# Shaping a minibinder against a bacterial PH domain-containing protein

Our target came from a PH domain-containing protein of a Cytophagales bacterium: MNSAIAVILHSLMSQLYTFILDFRGGTYTTQVTAPDMEASLSVWLDQLALEMGQIQDMGPMTVGEIKEQLITEKTHTPVALQGLSNVWYVYLSTRQGFSELHIVSTLTG

We began with this 75-residue minibinder: SEDNADVEYRWTLLRSKDGEVFVSVRLLDGADPARFDLDGFIERIVRRYDLEDYEADPETSGNSSIIRFRKIADA

Modelled complex:
């Protein structure tokens, strides 16, 4: 196997993660591909920034607050839920209230 | 005891693998946060779910509250 094929195959060893966000009474669900749950946070935040106009009352300030808590300062870290496989939970503080996030590792399909 | 019967709200309870409990409360549209007895609500949750050995750390932001329960280490 040549080096270019090996690099392509390694970059394809990613998992699908489903993010379920509760924000201000709405539920917003999307999926991202990442090598692990921790890496999925950055990928999801990039996607959230692109899609925030589809989420009522969500703007750049709120996305920035979420990024600060999950990535920059890591004051809020997803925790695995008891009795469940591949499910994590974290709550997030925003100027517009708390938001709750569930992350699920899903099979590719 | 106060049961918050005159305030509309929803709540959830989640348990983490590391032994924490997260309880979220959201007041429904039109509810006045000043009329919600959070301390009474926490007391009822503690009794119903046997959380007397946990320390409650509530936070409130507008019409939402999150209570993080952490087990108190045995003396």
């Amino acid at each position: 196997m040549n080096s270019a094929i090996a690099v392509i195959l390694h970059s394809l060893m990613s998992q699908l993660y489903t993010f379920i966000l509760d924000f201000r009474g709405g539920t917003y669900t999307t999926q991202v591909t990442a090598p692990d749950m921790e890496a999925s946070l950055s990928v999801w935040l990039d996607q959230l920034a692109l899609e925030m106009g589809q989420i009522q009352d969500m703007g750049p300030m709120t996305v920035g607050e979420i990024k600060e808590q999950l990535i920059t300062e890591k004051t809020h870290t997803p925790v695995a839920l008891q009795g469940l496989s591949n499910v994590w939970y974290v709550y997030l503080s925003t100027r517009q209230g708390f938001s709750e996030l569930h992350i699920v590792s899903t099979l590719t399909g | 005891s106060e049961d918050n019967a005159d305030v509309e709200y929803r709540w959830t309870l989640l348990r983490s693998k590391d032994g924490e409990v997260f309880v979220s409360v959201r007041l429904l549209d039109g509810a006045d946060p000043a009329r919600f007895d959070l301390d009474g609500f926490i007391e009822r949750i503690v009794r119903r779910y046997d959380l007397e050995d946990y320390e409650a750390d509530p936070e409130t932001s507008g019409n939402s509250s999150i209570i993080r329960f952490r087990k108190i280490a045995d003396a």

The site combined target strand residues, including Tyr89, Tyr91, Phe98, Glu100 and His102, with loops, notably Val79 to Gln82. Four binder strands faced it. Every structure and effect on binding here was a model's informed guess, and none was measured.

Each step mutated the best binder so far, which I'll call the parent.

## The aromatic patch and its edges

We first introduced Phe22Tyr, and what we got was no real shift in predicted binding. Both rings lay against the target's Val79, Tyr89 and Tyr91, and the added hydroxyl found no hydrogen-bond partner there. We kept phenylalanine.

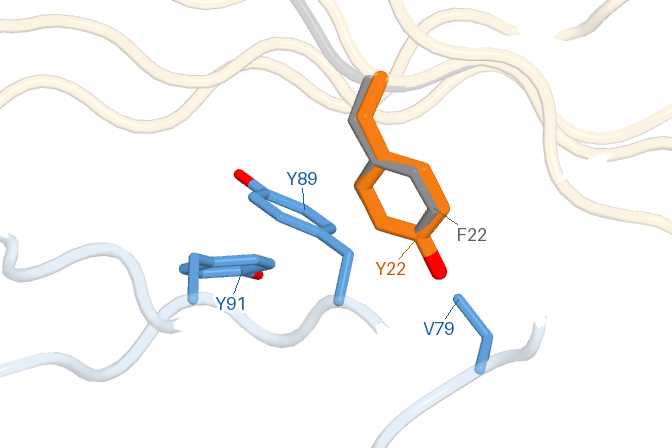
Phe22Tyr is shown with the old side chain gray, the new one orange, and target Val79, Tyr89 and Tyr91 blue. Dashes in these pictures mark polar contacts in a single prediction; the discussion ignores those that don't recur across predictions.

In step two, Lys17Glu+Ser65Thr+Ile66Val underperformed the parent in modelled binding by a wide margin. Glu17 held the backbone hydrogen bond to target Ala80 but lost lysine's contacts with Leu81, Gln82 and Leu84. Thr65 gave up a faint touch on target Phe98, the shorter Val66 no longer reached Glu100, and binder Glu59 lost its hydrogen bond to target Tyr91. No single mutation could be blamed, and we discarded all three.

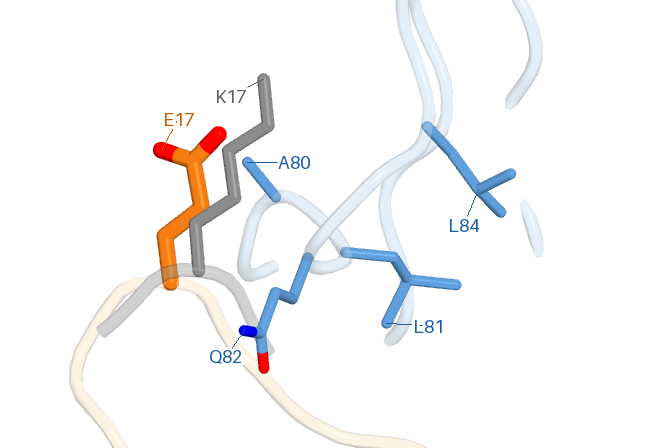
Lys17Glu appears beside target Ala80, Leu81, Gln82 and Leu84.

The Ile66Met variant was predicted to keep about the parent's affinity. Methionine, also hydrophobic, covered the same target residues: Tyr91, Phe98 and Glu100. Binder Ser64 gained a hydrogen bond to the target's Phe98 backbone, while binder Glu59 lost its bond to Tyr91. The parent stayed.

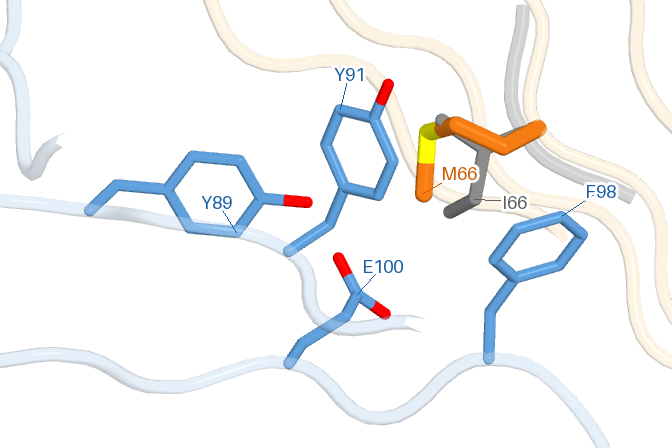
Ile66Met sits among target Tyr89, Tyr91, Phe98 and Glu100.

Next we introduced Ser61Lys and got an improvement in computed binding. On the binder's third strand, serine had touched only target Phe98. Lysine kept that contact, reached Gly97 and hydrogen-bonded to Ser93. Its long carbon chain plausibly suited the aromatic surface while delivering an amine to the polar rim. This became the parent.

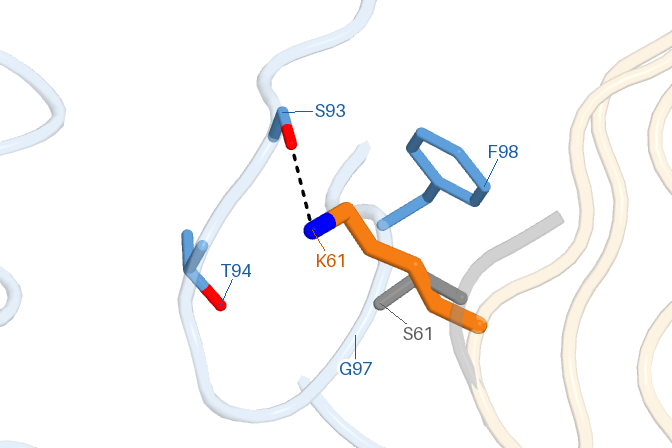
Ser61Lys is drawn with target Ser93, Thr94, Gly97 and Phe98.

The Glu59Ser variant's predicted binding paralleled that of the new parent. Serine, on the same strand, still touched target Phe98 but gave up glutamate's hydrogen bond to Tyr91, suggesting that this bond contributed little. We retained Glu59.

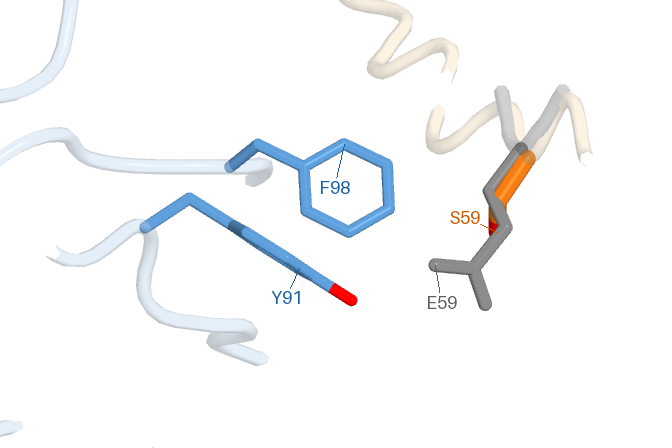
Glu59Ser appears with target Tyr91 and Phe98.

## The first strand and its neighbours

In step six, the Leu14Glu variant was predicted to gain affinity. Leucine, on the binder's first strand, had rested against target Leu81 and Tyr89. Glutamate preserved both contacts and added a hydrogen bond to His102, so a polar tip seemed to suit this spot.

Elsewhere, binder Thr12 gained a hydrogen bond to target Glu100, and binder Lys61 gained one to the target's Thr94 backbone, while the bond from binder Glu59 to Tyr91 disappeared. The benefit may therefore have been spread across the interface. We carried Glu14 forward.

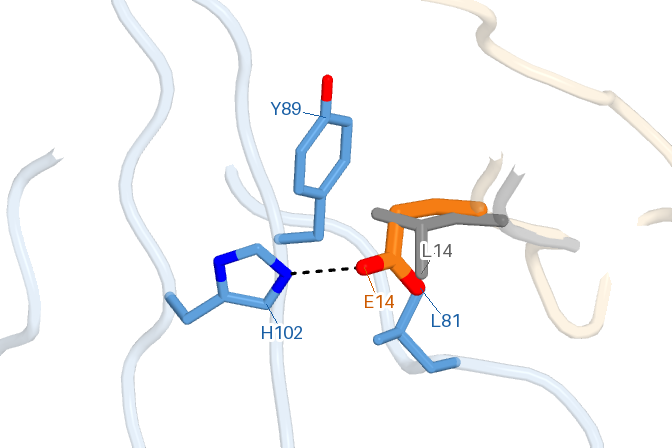
Leu14Glu faces target Leu81, Tyr89 and His102.

Introducing Glu14Gln+Ser65Ala+Ile66Met gave essentially no shift in modelled binding. Glutamine still met target Leu81 and Tyr89 and hydrogen-bonded to His102, hinting that the negative charge was dispensable. Ala65 only grazed target Phe98, as serine had, and Met66 took over isoleucine's contacts with Tyr91 and Phe98. We left the parent alone.

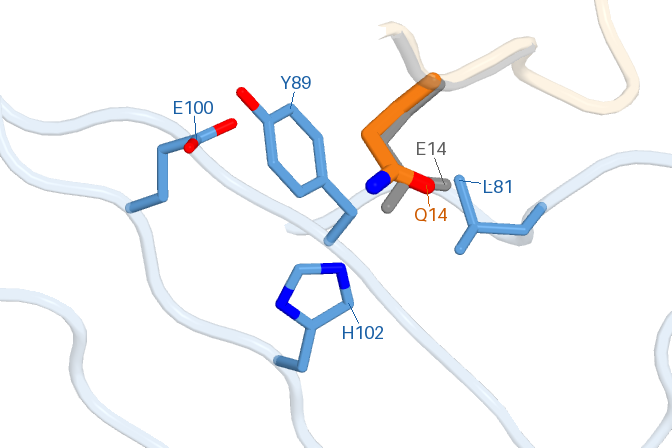
Glu14Gln is shown near target Leu81, Tyr89, Glu100 and His102.

With Lys17Glu alone, computed binding roughly matched the parent's. This binder loop residue lost its contact with target Leu81 but kept its hydrogen bond with Ala80. That bond joined two backbones, which probably explained why it survived a charge reversal. Lysine remained.

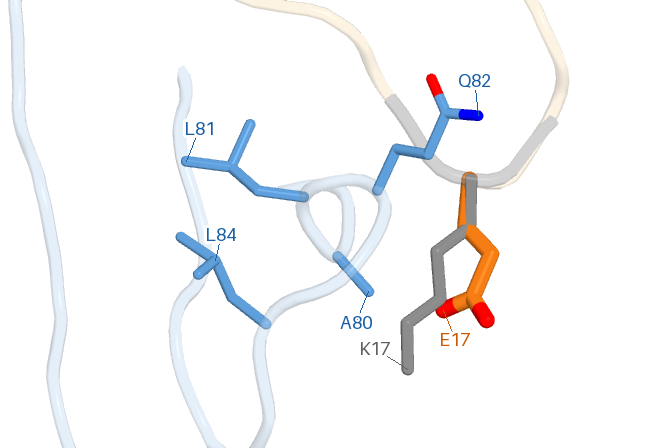
Lys17Glu lies alongside target Ala80, Leu81, Gln82 and Leu84.

The Arg15Tyr variant was predicted to lose a great deal of affinity. Arginine, on the first strand, had leaned against target Gln82 and shared a backbone hydrogen bond with it. Tyrosine made no lasting contact with the target. Perhaps the rigid ring fitted poorly and displaced the strand, since even a backbone bond depends on the side chain being accommodated. We kept arginine.

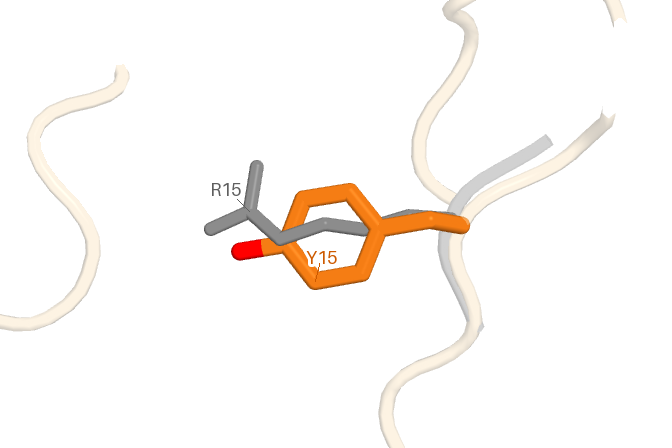
Arg15Tyr is shown with the old binder laid onto the new pose and no target residue close enough to draw.

In step ten we introduced Ser16Ala+Ser24Ala+Ile66Met, and what we got was better predicted binding. The partners were unchanged: Ala16 met target Val79, Ala24 met target Glu100, and Met66 met target Tyr91 and Phe98. Elsewhere, binder Arg26 and Ser64 picked up contacts with target Gly25 and Gly97, respectively.

Burying a hydroxyl without a partner is costly, so replacing the serines on the first two strands may have helped. Still, the contacts did not settle the cause, and neither alanine was tested alone. All three mutations entered the parent.

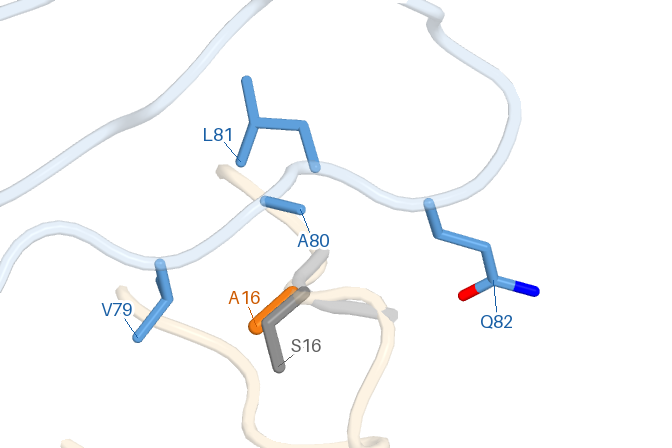
Ser16Ala appears beside target Val79, Ala80, Leu81 and Gln82.

On this background, the Lys17Glu variant's modelled binding paralleled the parent's. Either residue touched only target Ala80 and made the same backbone hydrogen bond, so there was apparently little to lose. We did not adopt it.

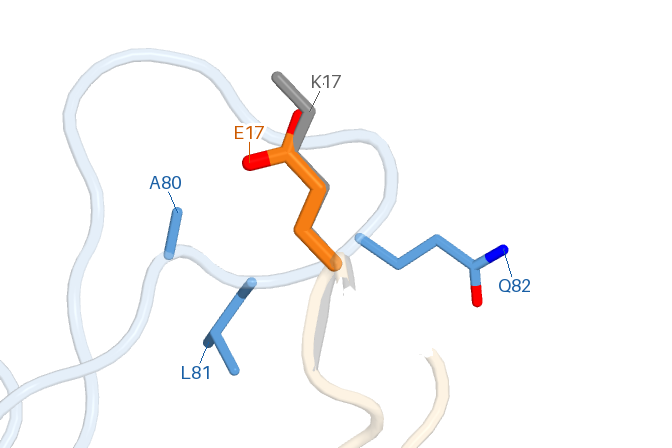
Lys17Glu is drawn with target Ala80, Leu81 and Gln82.

The Glu14Asn variant was computed to hold roughly the parent's affinity. The shorter asparagine lost target Leu81 but still touched Tyr89, and it hydrogen-bonded to both Glu100 and His102. Glutamate, glutamine and asparagine thus shared the His102 bond, which may have mattered more than length or charge. Glu14 stayed.

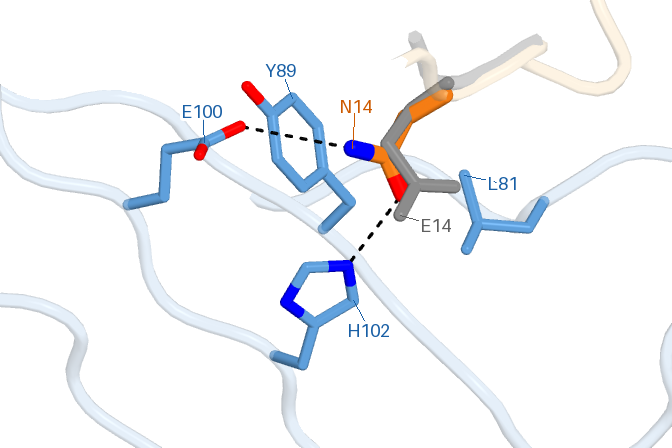
Glu14Asn faces target Leu81, Tyr89, Glu100 and His102.

When we introduced Lys17Arg, we got no appreciable shift in predicted binding. Arginine preserved the contacts with target Ala80 and added a hydrogen bond to the Leu84 backbone. Competition from water, or the cost of ordering a flexible side chain, may have cancelled its value. The parent stood.

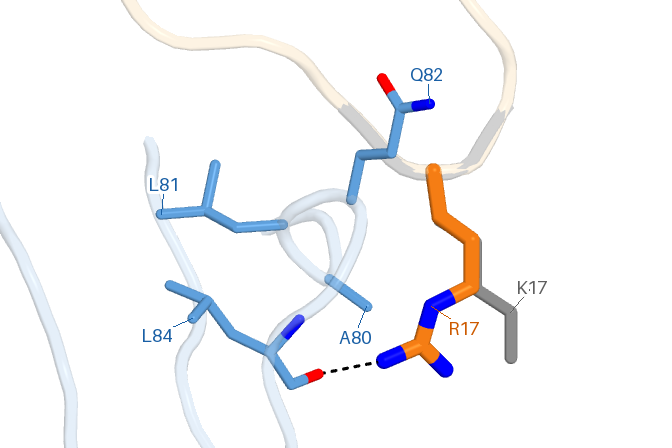
Lys17Arg sits near target Ala80, Leu81, Gln82 and Leu84.

## Across the binder's sheet

The Thr60Val variant's computed binding ran level with the parent's. Swapping a hydroxyl for a methyl made this third-strand residue more hydrophobic, but either version only brushed target Phe98, presumably too lightly to matter. We kept threonine.

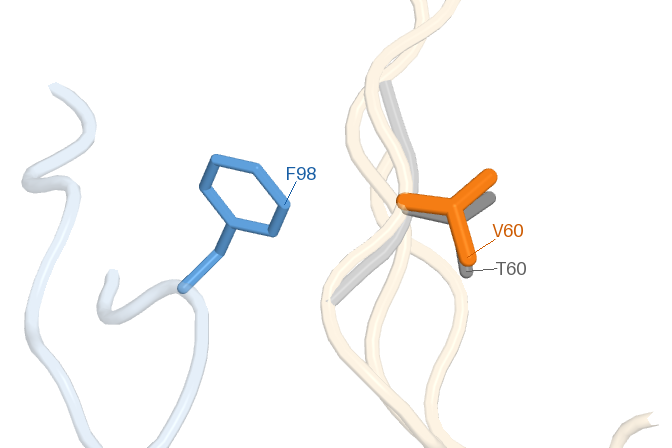
Thr60Val appears with target Phe98.

The Met66Glu variant was predicted to lose affinity heavily. Methionine, on the fourth strand, had lain against target Tyr91 and Phe98. With glutamate, the binder could not be placed reliably, so we had no new contacts to read. A likely explanation was the cost of stripping water from a carboxylate against aromatic rings, near the target's acidic Glu100. Methionine stayed.

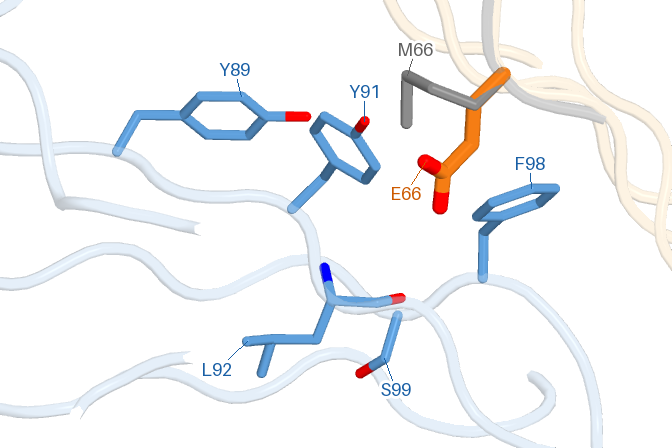
The Met66Glu variant is laid onto the earlier design's pose, beside target Tyr89, Tyr91, Leu92, Phe98 and Ser99.

We introduced Arg15Glu+Phe22Met+Arg26Tyr and got a steep decline in modelled binding. In the parent, Arg15 had shared a backbone bond with target Gln82, Phe22 had met target Tyr89 and Tyr91, and Arg26 had touched target Arg24 and Gly25. The variant's placement was too uncertain to show which contacts failed. The charge reversal, the lost ring or the new tyrosine could each have contributed, and we kept none.

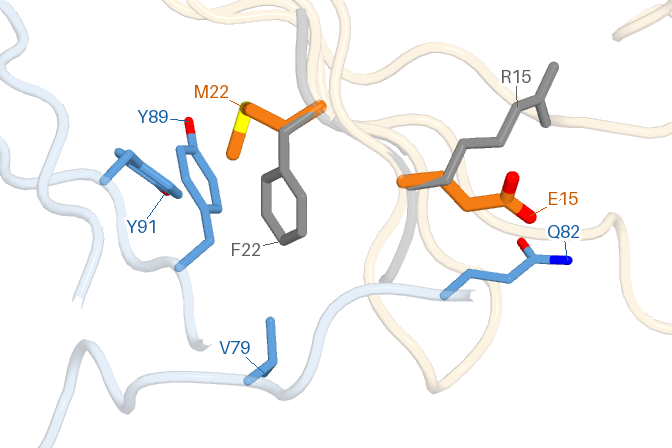
Phe22Met and Arg15Glu are shown with the variant laid onto the earlier design's pose, near target Val79, Gln82, Tyr89 and Tyr91.

## The whole interface

The best design carried Leu14Glu+Ser16Ala+Ser24Ala+Ser61Lys+Ile66Met. Its predicted binding was far better than the starting design's, and its interface was modelled with confidence.

Its sequence was: SEDNADVEYRWTLERAKDGEVFVAVRLLDGADPARFDLDGFIERIVRRYDLEDYEADPETKGNSSMIRFRKIADA

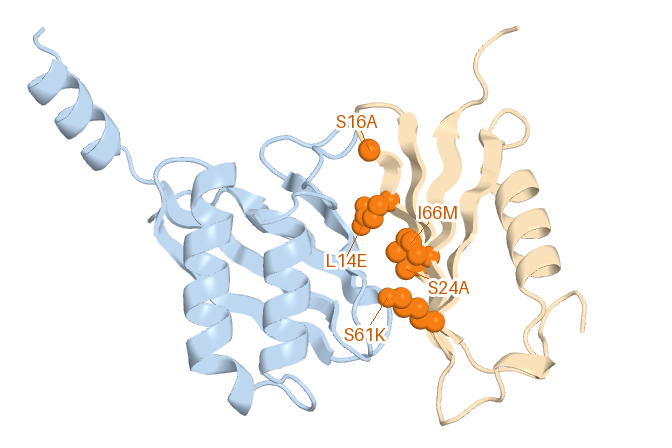
The final complex shows the target in pale blue and the binder in pale orange, with side chains that differ from the start as orange spheres.

So what did this target want? The predictions favored sizeable, largely nonpolar side chains over its Tyr89, Tyr91 and Phe98: phenylalanine or tyrosine at binder position 22, and methionine or isoleucine at 66. Around that patch, they favored a polar residue at binder position 14 that could hydrogen-bond to target His102, and a long lysine at 61 reaching target Ser93 and Thr94. Small alanines at binder positions 16 and 24 were favored as a package with Met66.

Along the target's loop, the preferred models kept backbone bonds from binder positions 15 and 17 to Gln82 and Ala80, respectively. Position 17 accepted either charge in the later parents, whereas both variants that replaced Arg15 fared much worse. The predictions argued most directly against tyrosine at binder position 15 and a negative charge at 66; valine at 66 remained suspect, though it was never tested alone.